# Fitting a nanobody to a minor tail protein

The target is a minor tail protein, or possibly one domain of it, and the binder is a 122-residue nanobody.

Target sequence: MQRIDNVDELNTLPQFSVVQFRGLELGESRRLVWQLDGAWFAPGSDDFMYGYQFPQEAYPARVLWRPDQEA

Starting binder: QVQLQESGGGLVQAGGSLRLSCAASGSISSDNIMGWYRQAPGKEREFVATITSSGRTAYADSVKGRFTISRDNAKNTVYLQMNSLKPEDTAVYYCAVFVEDSSSYNGVTVYWGQGTQVTVSS

The two are predicted to dock like this:
Amino acid sequence: MQRIDNVDELNTLPQFSVVQFRGLELGESRRLVWQLDGAWFAPGSDDFMYGYQFPQEAYPARVLWRPDQEA
Amino acid sequence: QVQLQESGGGLVQAGGSLRLSCAASGSISSDNIMGWYRQAPGKEREFVATITSSGRTAYADSVKGRFTISRDNAKNTVYLQMNSLKPEDTAVYYCAVFVEDSSSYNGVTVYWGQGTQVTVSS
């Protein structure tokens, strides 16, 4: 699986990519899996994040799925 | 461990309709993404549609307006209603589930179904 170590690498992923971040073990609502659809969305919420908003301790991320041949 | 069982594929004439179903069995978190992906011979697997546990949907441009994804959270089942089918929709359709409930990195993964063939004749 492709590893993503920082926001610059995260920003290379194409539309509809799905990633898993290393979650923080804080609170009940950890959001580990995110899908890119203009912004990053998690499955239990309509809240979204832009790539720069993920904290440094959430990396590395793993790419769970991505379209091929996109930039 | 999660297992996915797809059904509803088959042969249909262009302009026709099919409804795919995919039931997830096993232990699955309530927060997840379920979806459909497809792969035609000699091509890469491509995104078709996803639906989150909260109901947020996303569609590939090639299927918008013709396909509708839905889910029944009580049954952990995702559906794909495919209308106005075209020969270029011919592919193996795979169900996928992206799991979110793990508080540890090692417990999160994607599960894939075995695929169901959809063939649209002209």

Residues are numbered sequentially along each chain, not by an antibody scheme. Nothing here has been made or tested; all structures and binding effects are computed.

The starting binder meets the target with both framework and loops. Framework residues Y37, F47 and W112 gather around the target's W65, joined by F98 of CDR3. In CDR2, T50 hydrogen-bonds to target Q35 and R56 forms a salt bridge with target D37. Binder I33, T52 and S54 lie along the target's P43–G44 loop, while binder E100 reaches target R31, L32 and V33.

Each mutant is built on, and compared with, the best design so far, called the baseline.

## N32->K

Binder N32, in CDR1, only grazes target P43. How does predicted binding shift, if at all, with lysine here?

Result: It shifts sharply downward, and the baseline stands. The mutant has no reliable modelled placement on the target. So faint a contact cannot explain this; asparagine may instead help shape its own loop.

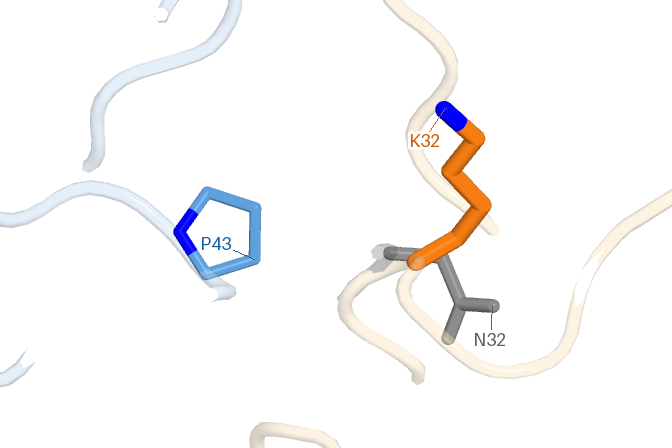
N32->K laid onto the earlier pose near target P43, with the old side chain gray, the new one orange and target residues blue. Each close-up shows one of several predicted models, with close polar atoms joined by dashes; the text counts only contacts that most of the models share.

## A58->L

Binder A58, in CDR2, rests against target F16. What would you predict for complex formation with the larger leucine?

Result: It is predicted to be essentially unaffected, so alanine stays. Leucine keeps F16 and also reaches target Q35 and D37. Those neighbours are polar, and probably offer a hydrocarbon side chain little reward.

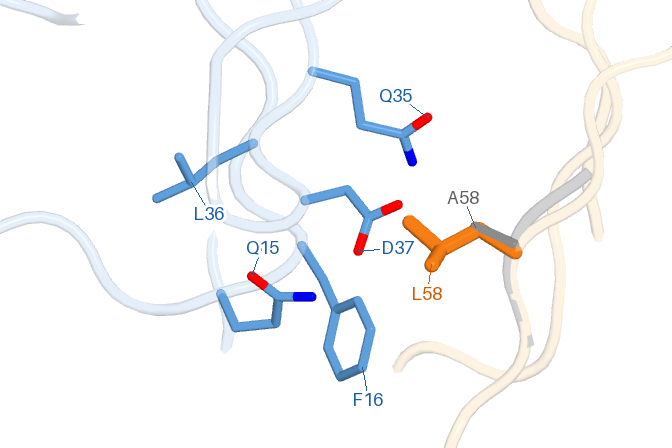
A58->L beside target F16, Q35 and D37.

## S54->E

Binder S54, in CDR2, lies against target G44. Which way does predicted affinity move with glutamate?

Result: Upward, and this mutant becomes the baseline. E54 leans on target P43 and hydrogen-bonds to the backbone of G44. Glycine has no side chain to shield its backbone, and the longer polar residue seems to take advantage of that access.

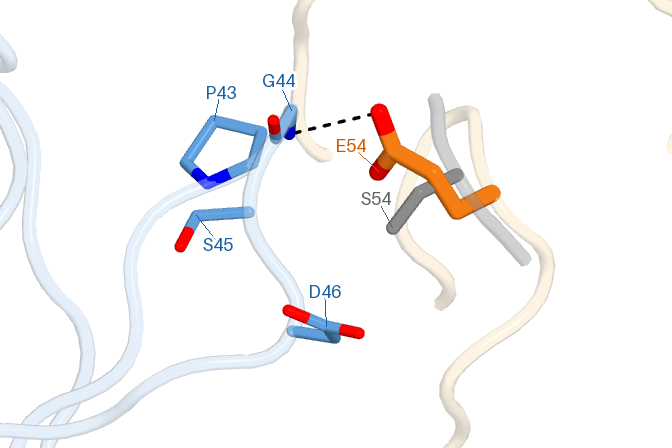
S54->E at the target loop from P43 to D46.

## A58->L alongside E54

With E54 in place, binder A58 still touches target F16. Does leucine shift predicted binding in this setting?

Result: It doesn't shift appreciably, and alanine is kept. Leucine again adds target Q35 and D37 to its contacts. Touching more of the target does not necessarily improve a design.

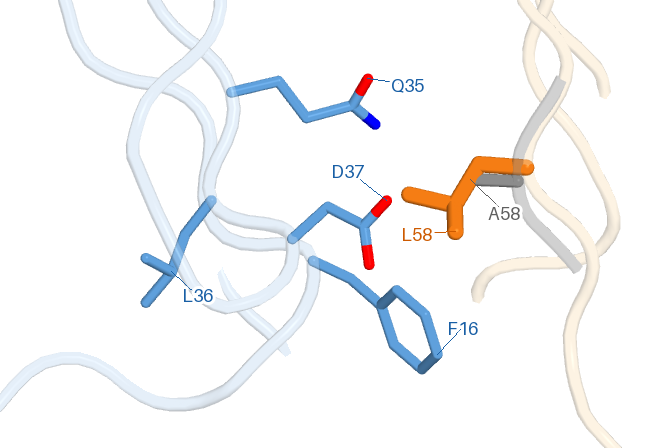
A58->L with target F16, Q35, L36 and D37.

## R56->Y/V99->I

Binder R56, in CDR2, lies against target F41 and pairs with the charge of D37. Binder V99, in CDR3, has no lasting contact. How should these replacements affect complex formation?

Result: It is predicted to be strongly disfavoured, and neither is kept. No dependable pose emerges. Tyrosine lacks arginine's positive charge, a plausible cause, although a contribution from I99 cannot be excluded.

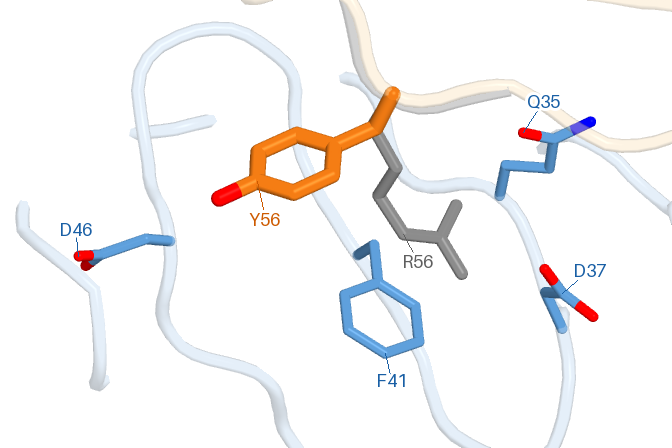
R56->Y laid onto the earlier pose, near target D37, F41 and D46.

## S104->T

Binder S104, in CDR3, just brushes target Q20. Where does predicted affinity go with threonine?

Result: It stays about where it is, as does the baseline. T104 makes no lasting contact, and neighbouring Y105 loses touch with target R62. The added methyl group apparently has nothing to fit against.

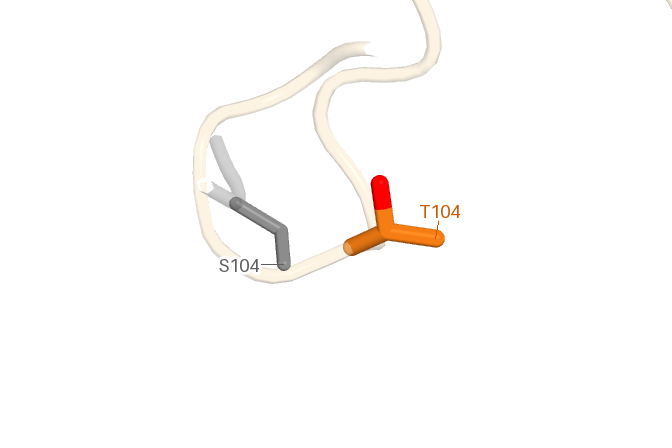
S104->T with the old binder laid onto the new pose and no target residue close enough to draw.

## D101->P

Binder D101, in CDR3, makes no consistent contact with the target. What shift in predicted binding comes with proline?

Result: An upward one, and P101 joins the baseline. Proline settles against target L32. Nearby, binder E100 gains packing and a backbone hydrogen bond with target V33, and binder Y105 meets target Q20. The ring offers a nonpolar surface and restricts the backbone, so it may hold CDR3 in a shape that suits the target.

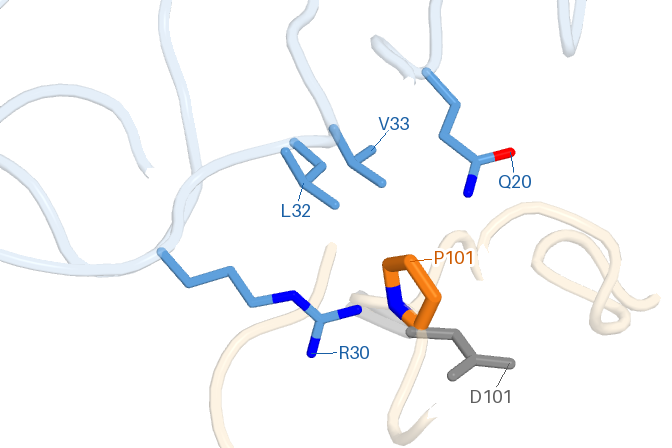
D101->P with target Q20, R30, L32 and V33.

## S103->D

Binder S103, in CDR3, sits at the very edge of target R30. What happens to complex formation with aspartate?

Result: It is predicted to change little, so serine remains. D103 has no persistent contact. An acid near an arginine suggests a salt bridge, but none appears, perhaps because this position faces solvent.

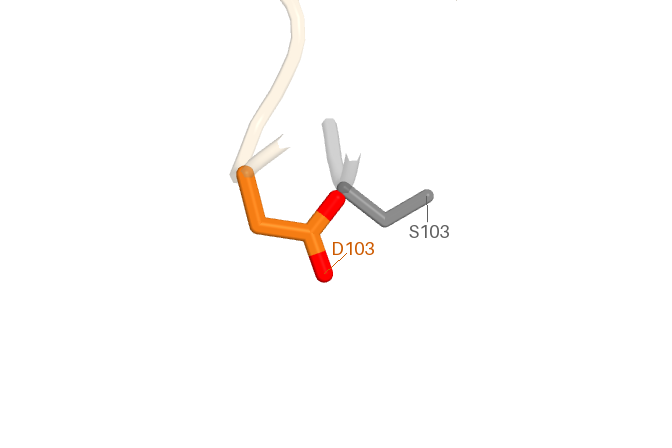
S103->D, with no target residue near enough to be drawn.

## R56->M

In the current baseline, binder R56 lies against target F41 and hydrogen-bonds to the backbone of S45. In which direction does methionine take predicted affinity?

Result: Far downward, and arginine stays. The model finds no convincing arrangement for the complex. This time position 56 changes alone. Methionine is long and flexible, but like tyrosine it lacks the charged, hydrogen-donating tip that this site appears to need.

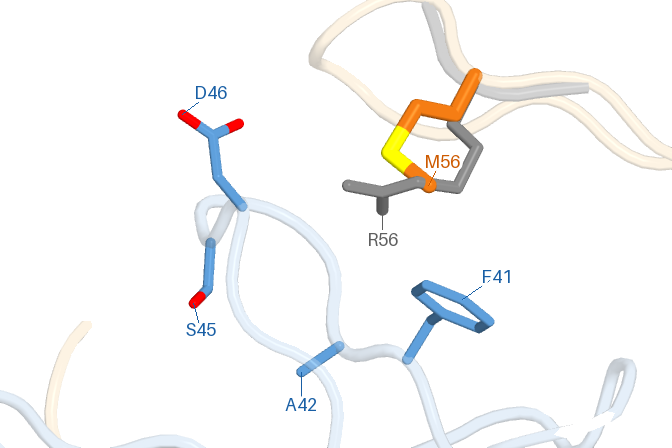
R56->M laid onto the earlier pose, beside target F41, S45 and D46.

## A58->Y/Y105->R

Binder A58 touches target F16. Binder Y105, in CDR3, now lies across target Q20, F21, R22 and R62, hydrogen-bonding through its backbone to Q20 and R62 and also to the backbone of target P60. How does predicted binding shift with both replaced?

Result: Steeply downward, with no trustworthy pose, so both are dropped. Arginine at 105 could repel the target's arginines, and tyrosine could crowd position 58. The pair does not reveal which matters.

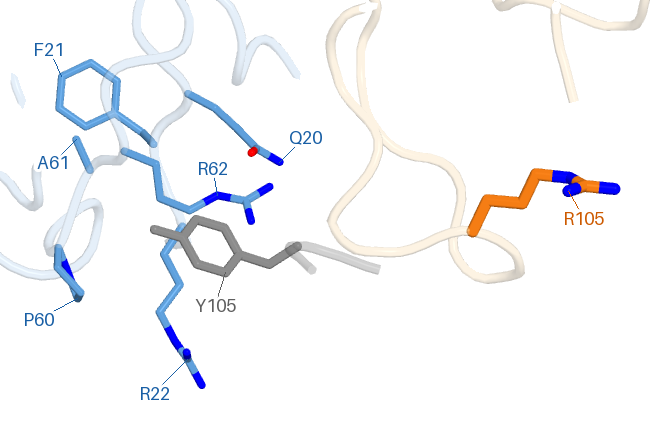
Y105->R laid onto the earlier pose, among target Q20, F21, R22 and R62.

## T50->N/S53->E

In CDR2, binder T50 hydrogen-bonds to target Q35, while S53 skims target P43 and G44. What do you expect for complex formation?

Result: It is predicted to be heavily disfavoured, and the baseline holds. The binder's position becomes uncertain. Asparagine may not reproduce threonine's hydrogen-bond geometry, or a second acid beside E54 may be unwelcome; the two effects cannot be separated.

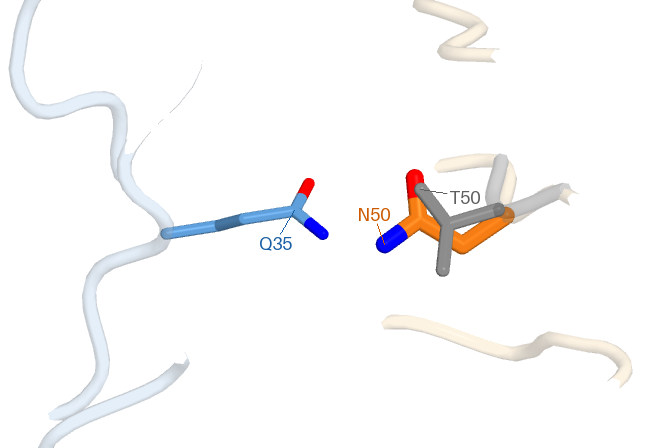
T50->N next to target Q35.

## D31->L

Binder D31, in CDR1, forms a salt bridge with target R31 and touches target P43 and G44. Which way does leucine move predicted affinity?

Result: Hardly at all, and aspartate is retained. Leucine keeps the P43 and G44 contacts, while the salt bridge disappears and binder E100 stops packing against target V33. The salt bridge seems dispensable, as charge pairs exposed to water often are.

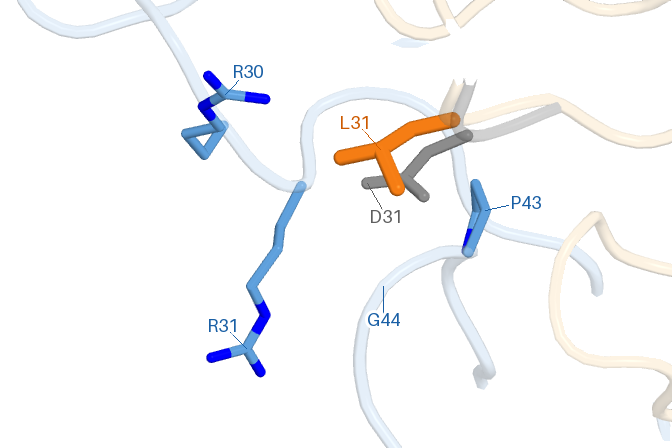
D31->L near target R30, R31, P43 and G44.

## A58->M/P101->L

Binder A58 sits against target F16, and binder P101 against target L32. Does predicted binding shift with larger nonpolar residues at both?

Result: It shifts downward, and neither replacement is adopted. M58 extends to target Q35, D37 and F41, and binder T50 gains packing with Q35. However, L101 scarcely reaches L32, and binder Y105 loses its packing against target Q20, F21 and R22. Losing proline's restraint on CDR3 would fit this pattern, though methionine may share the responsibility.

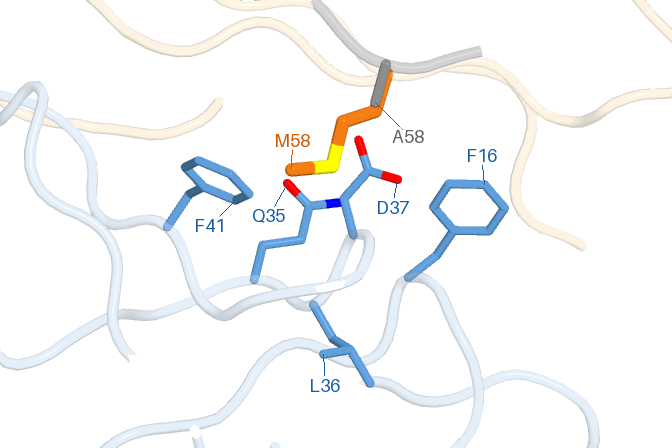
A58->M with target F16, Q35, D37 and F41.

## S104->R

Binder S104 now lightly touches target Q20 and R30. How would arginine affect complex formation?

Result: It is predicted to be about the same, and serine stays. R104 finds no stable partner. Binder Y105 loses its hydrogen bond to target Q20 and its packing with Q20 and F21, suggesting that this stretch of CDR3 can rearrange at little cost.

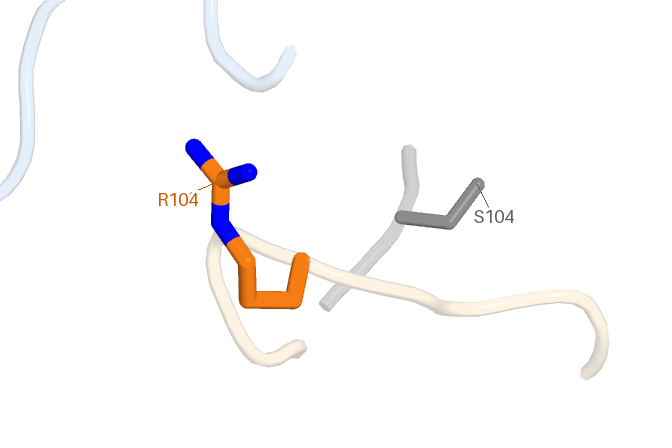
S104->R with the old binder laid onto the new pose and no target residue within drawing range.

## N32->I

Binder N32 still makes only glancing contact with target P43. Where does predicted affinity head with isoleucine?

Result: Downward, so asparagine is kept. I32 grazes P43 in much the same way, leaving the decline unexplained by contacts. As with lysine, the cause may lie in the shape of CDR1.

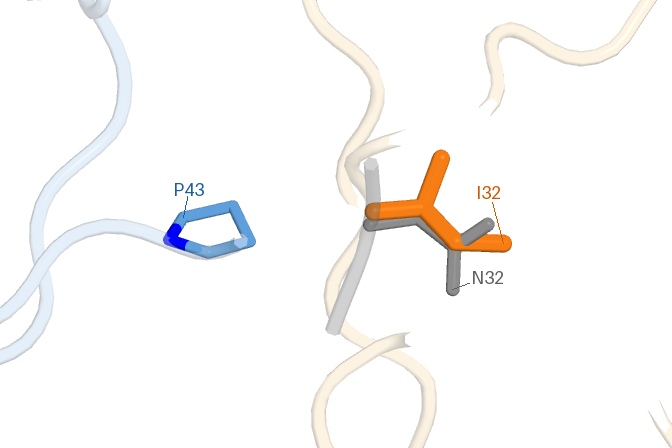
N32->I beside target P43.

## N32->D/Y105->E

Binder N32 borders target P43, while binder Y105 spans target Q20 to R22 and R62. How does predicted binding shift with an acid at each position?

Result: It falls a long way, and the baseline is unchanged. No credible pose is found. Glutamate might seem suited to the target's arginines, but it gives up tyrosine's broad ring. Since both single replacements of N32 also fare poorly, Y105->E cannot be assigned the loss.

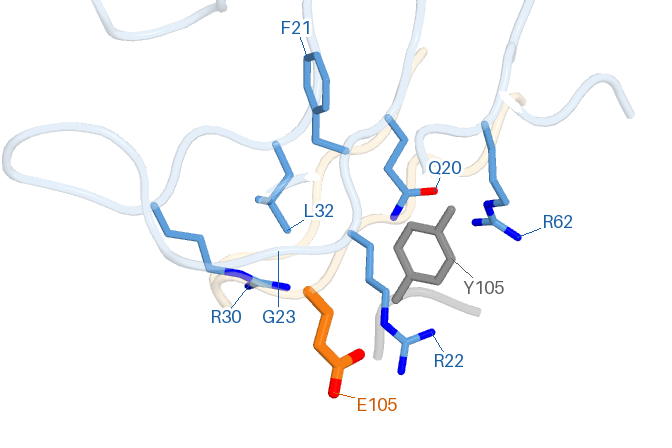
Y105->E laid onto the earlier pose, near target Q20, R22, R30 and R62.

## E100->Q/S102->N

In CDR3, binder E100 lies along target R31, L32 and V33, hydrogen-bonding to the backbones of L32 and V33. Binder S102 brushes target R30. What is your forecast for complex formation with these amides?

Result: It is predicted to be favoured, and both replacements enter the baseline. Q100 keeps those hydrogen bonds and adds others to the backbones of target R30 and P43, while N102 has no lasting contact. Binder T109 gains target V33. Lost are binder D31's salt bridge, T52's contact with target P43 and Y105's bond to target P60.

Unlike glutamate, glutamine can donate hydrogen bonds to backbone carbonyls. That is a likely explanation, although neither replacement is tried alone.

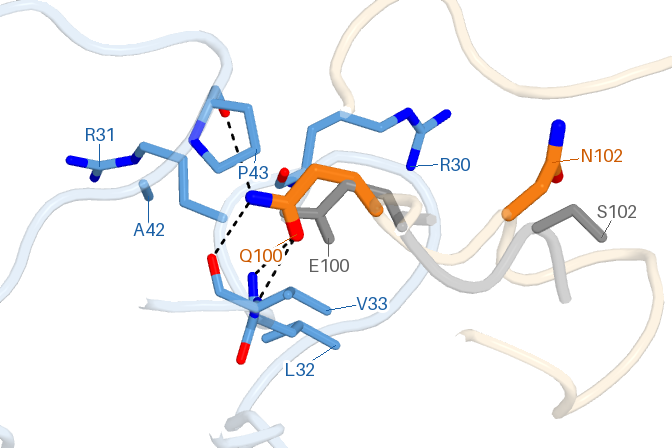
E100->Q/S102->N with target R30 to V33, A42 and P43.

## G55->E

Binder G55, in CDR2, has no regular contact with the target. Which direction does predicted affinity take with glutamate?

Result: Essentially none, and glycine remains. E55 does not engage the target either, so the loop appears to accommodate a side chain here without benefiting from it.

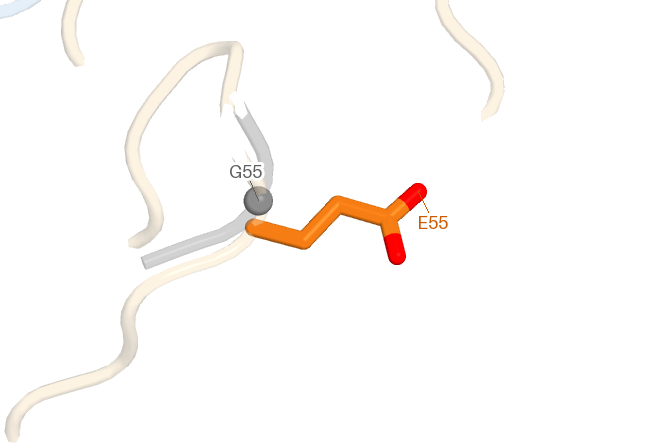
G55->E, with no target residue close enough to show.

## The final design

The best design carries S54->E/E100->Q/D101->P/S102->N. It is predicted to bind far better than the start, with a confidently modelled interface.

Final binder: QVQLQESGGGLVQAGGSLRLSCAASGSISSDNIMGWYRQAPGKEREFVATITSEGRTAYADSVKGRFTISRDNAKNTVYLQMNSLKPEDTAVYYCAVFVQPNSSYNGVTVYWGQGTQVTVSS

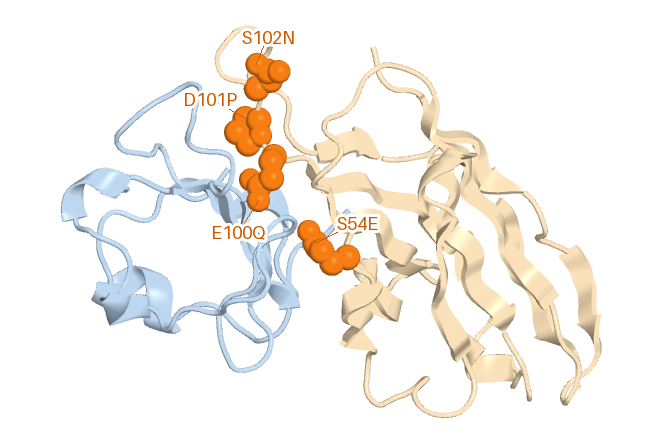
The whole final complex, with the target pale blue, the binder pale orange and side chains that differ from the start as orange spheres.

## What this target wants

The predictions favour a binder that covers the target's nonpolar strand residues and hydrogen-bonds to its exposed backbone. Binder Y37, F47, F98 and W112 supply aromatic cover for target F16, V18, L64 and W65 from start to finish, though none is varied.

In CDR2, the favoured residues are arginine at 56, facing target D37 and F41, and glutamate at 54, reaching the G44 backbone. T50 retains its bond to target Q35, and alanine suffices at 58. In CDR3, the predictions favour proline at 101 against target L32 and, together with N102, glutamine at 100 linking the target's R30–V33 stretch to P43. Binder G107 and T109 hydrogen-bond to target R62 and Q20 in the final model.

The predictions argue against removing R56's charged tip or replacing N32, however slight its contact. Changes at binder 50, 53 and 105 deserve caution, but they fare badly only in pairs, and Y105 is not among the final model's main contacts. The replacements tried at binder 31, 55, 103 and 104 offer no predicted gain, nor does leucine's extra bulk at 58.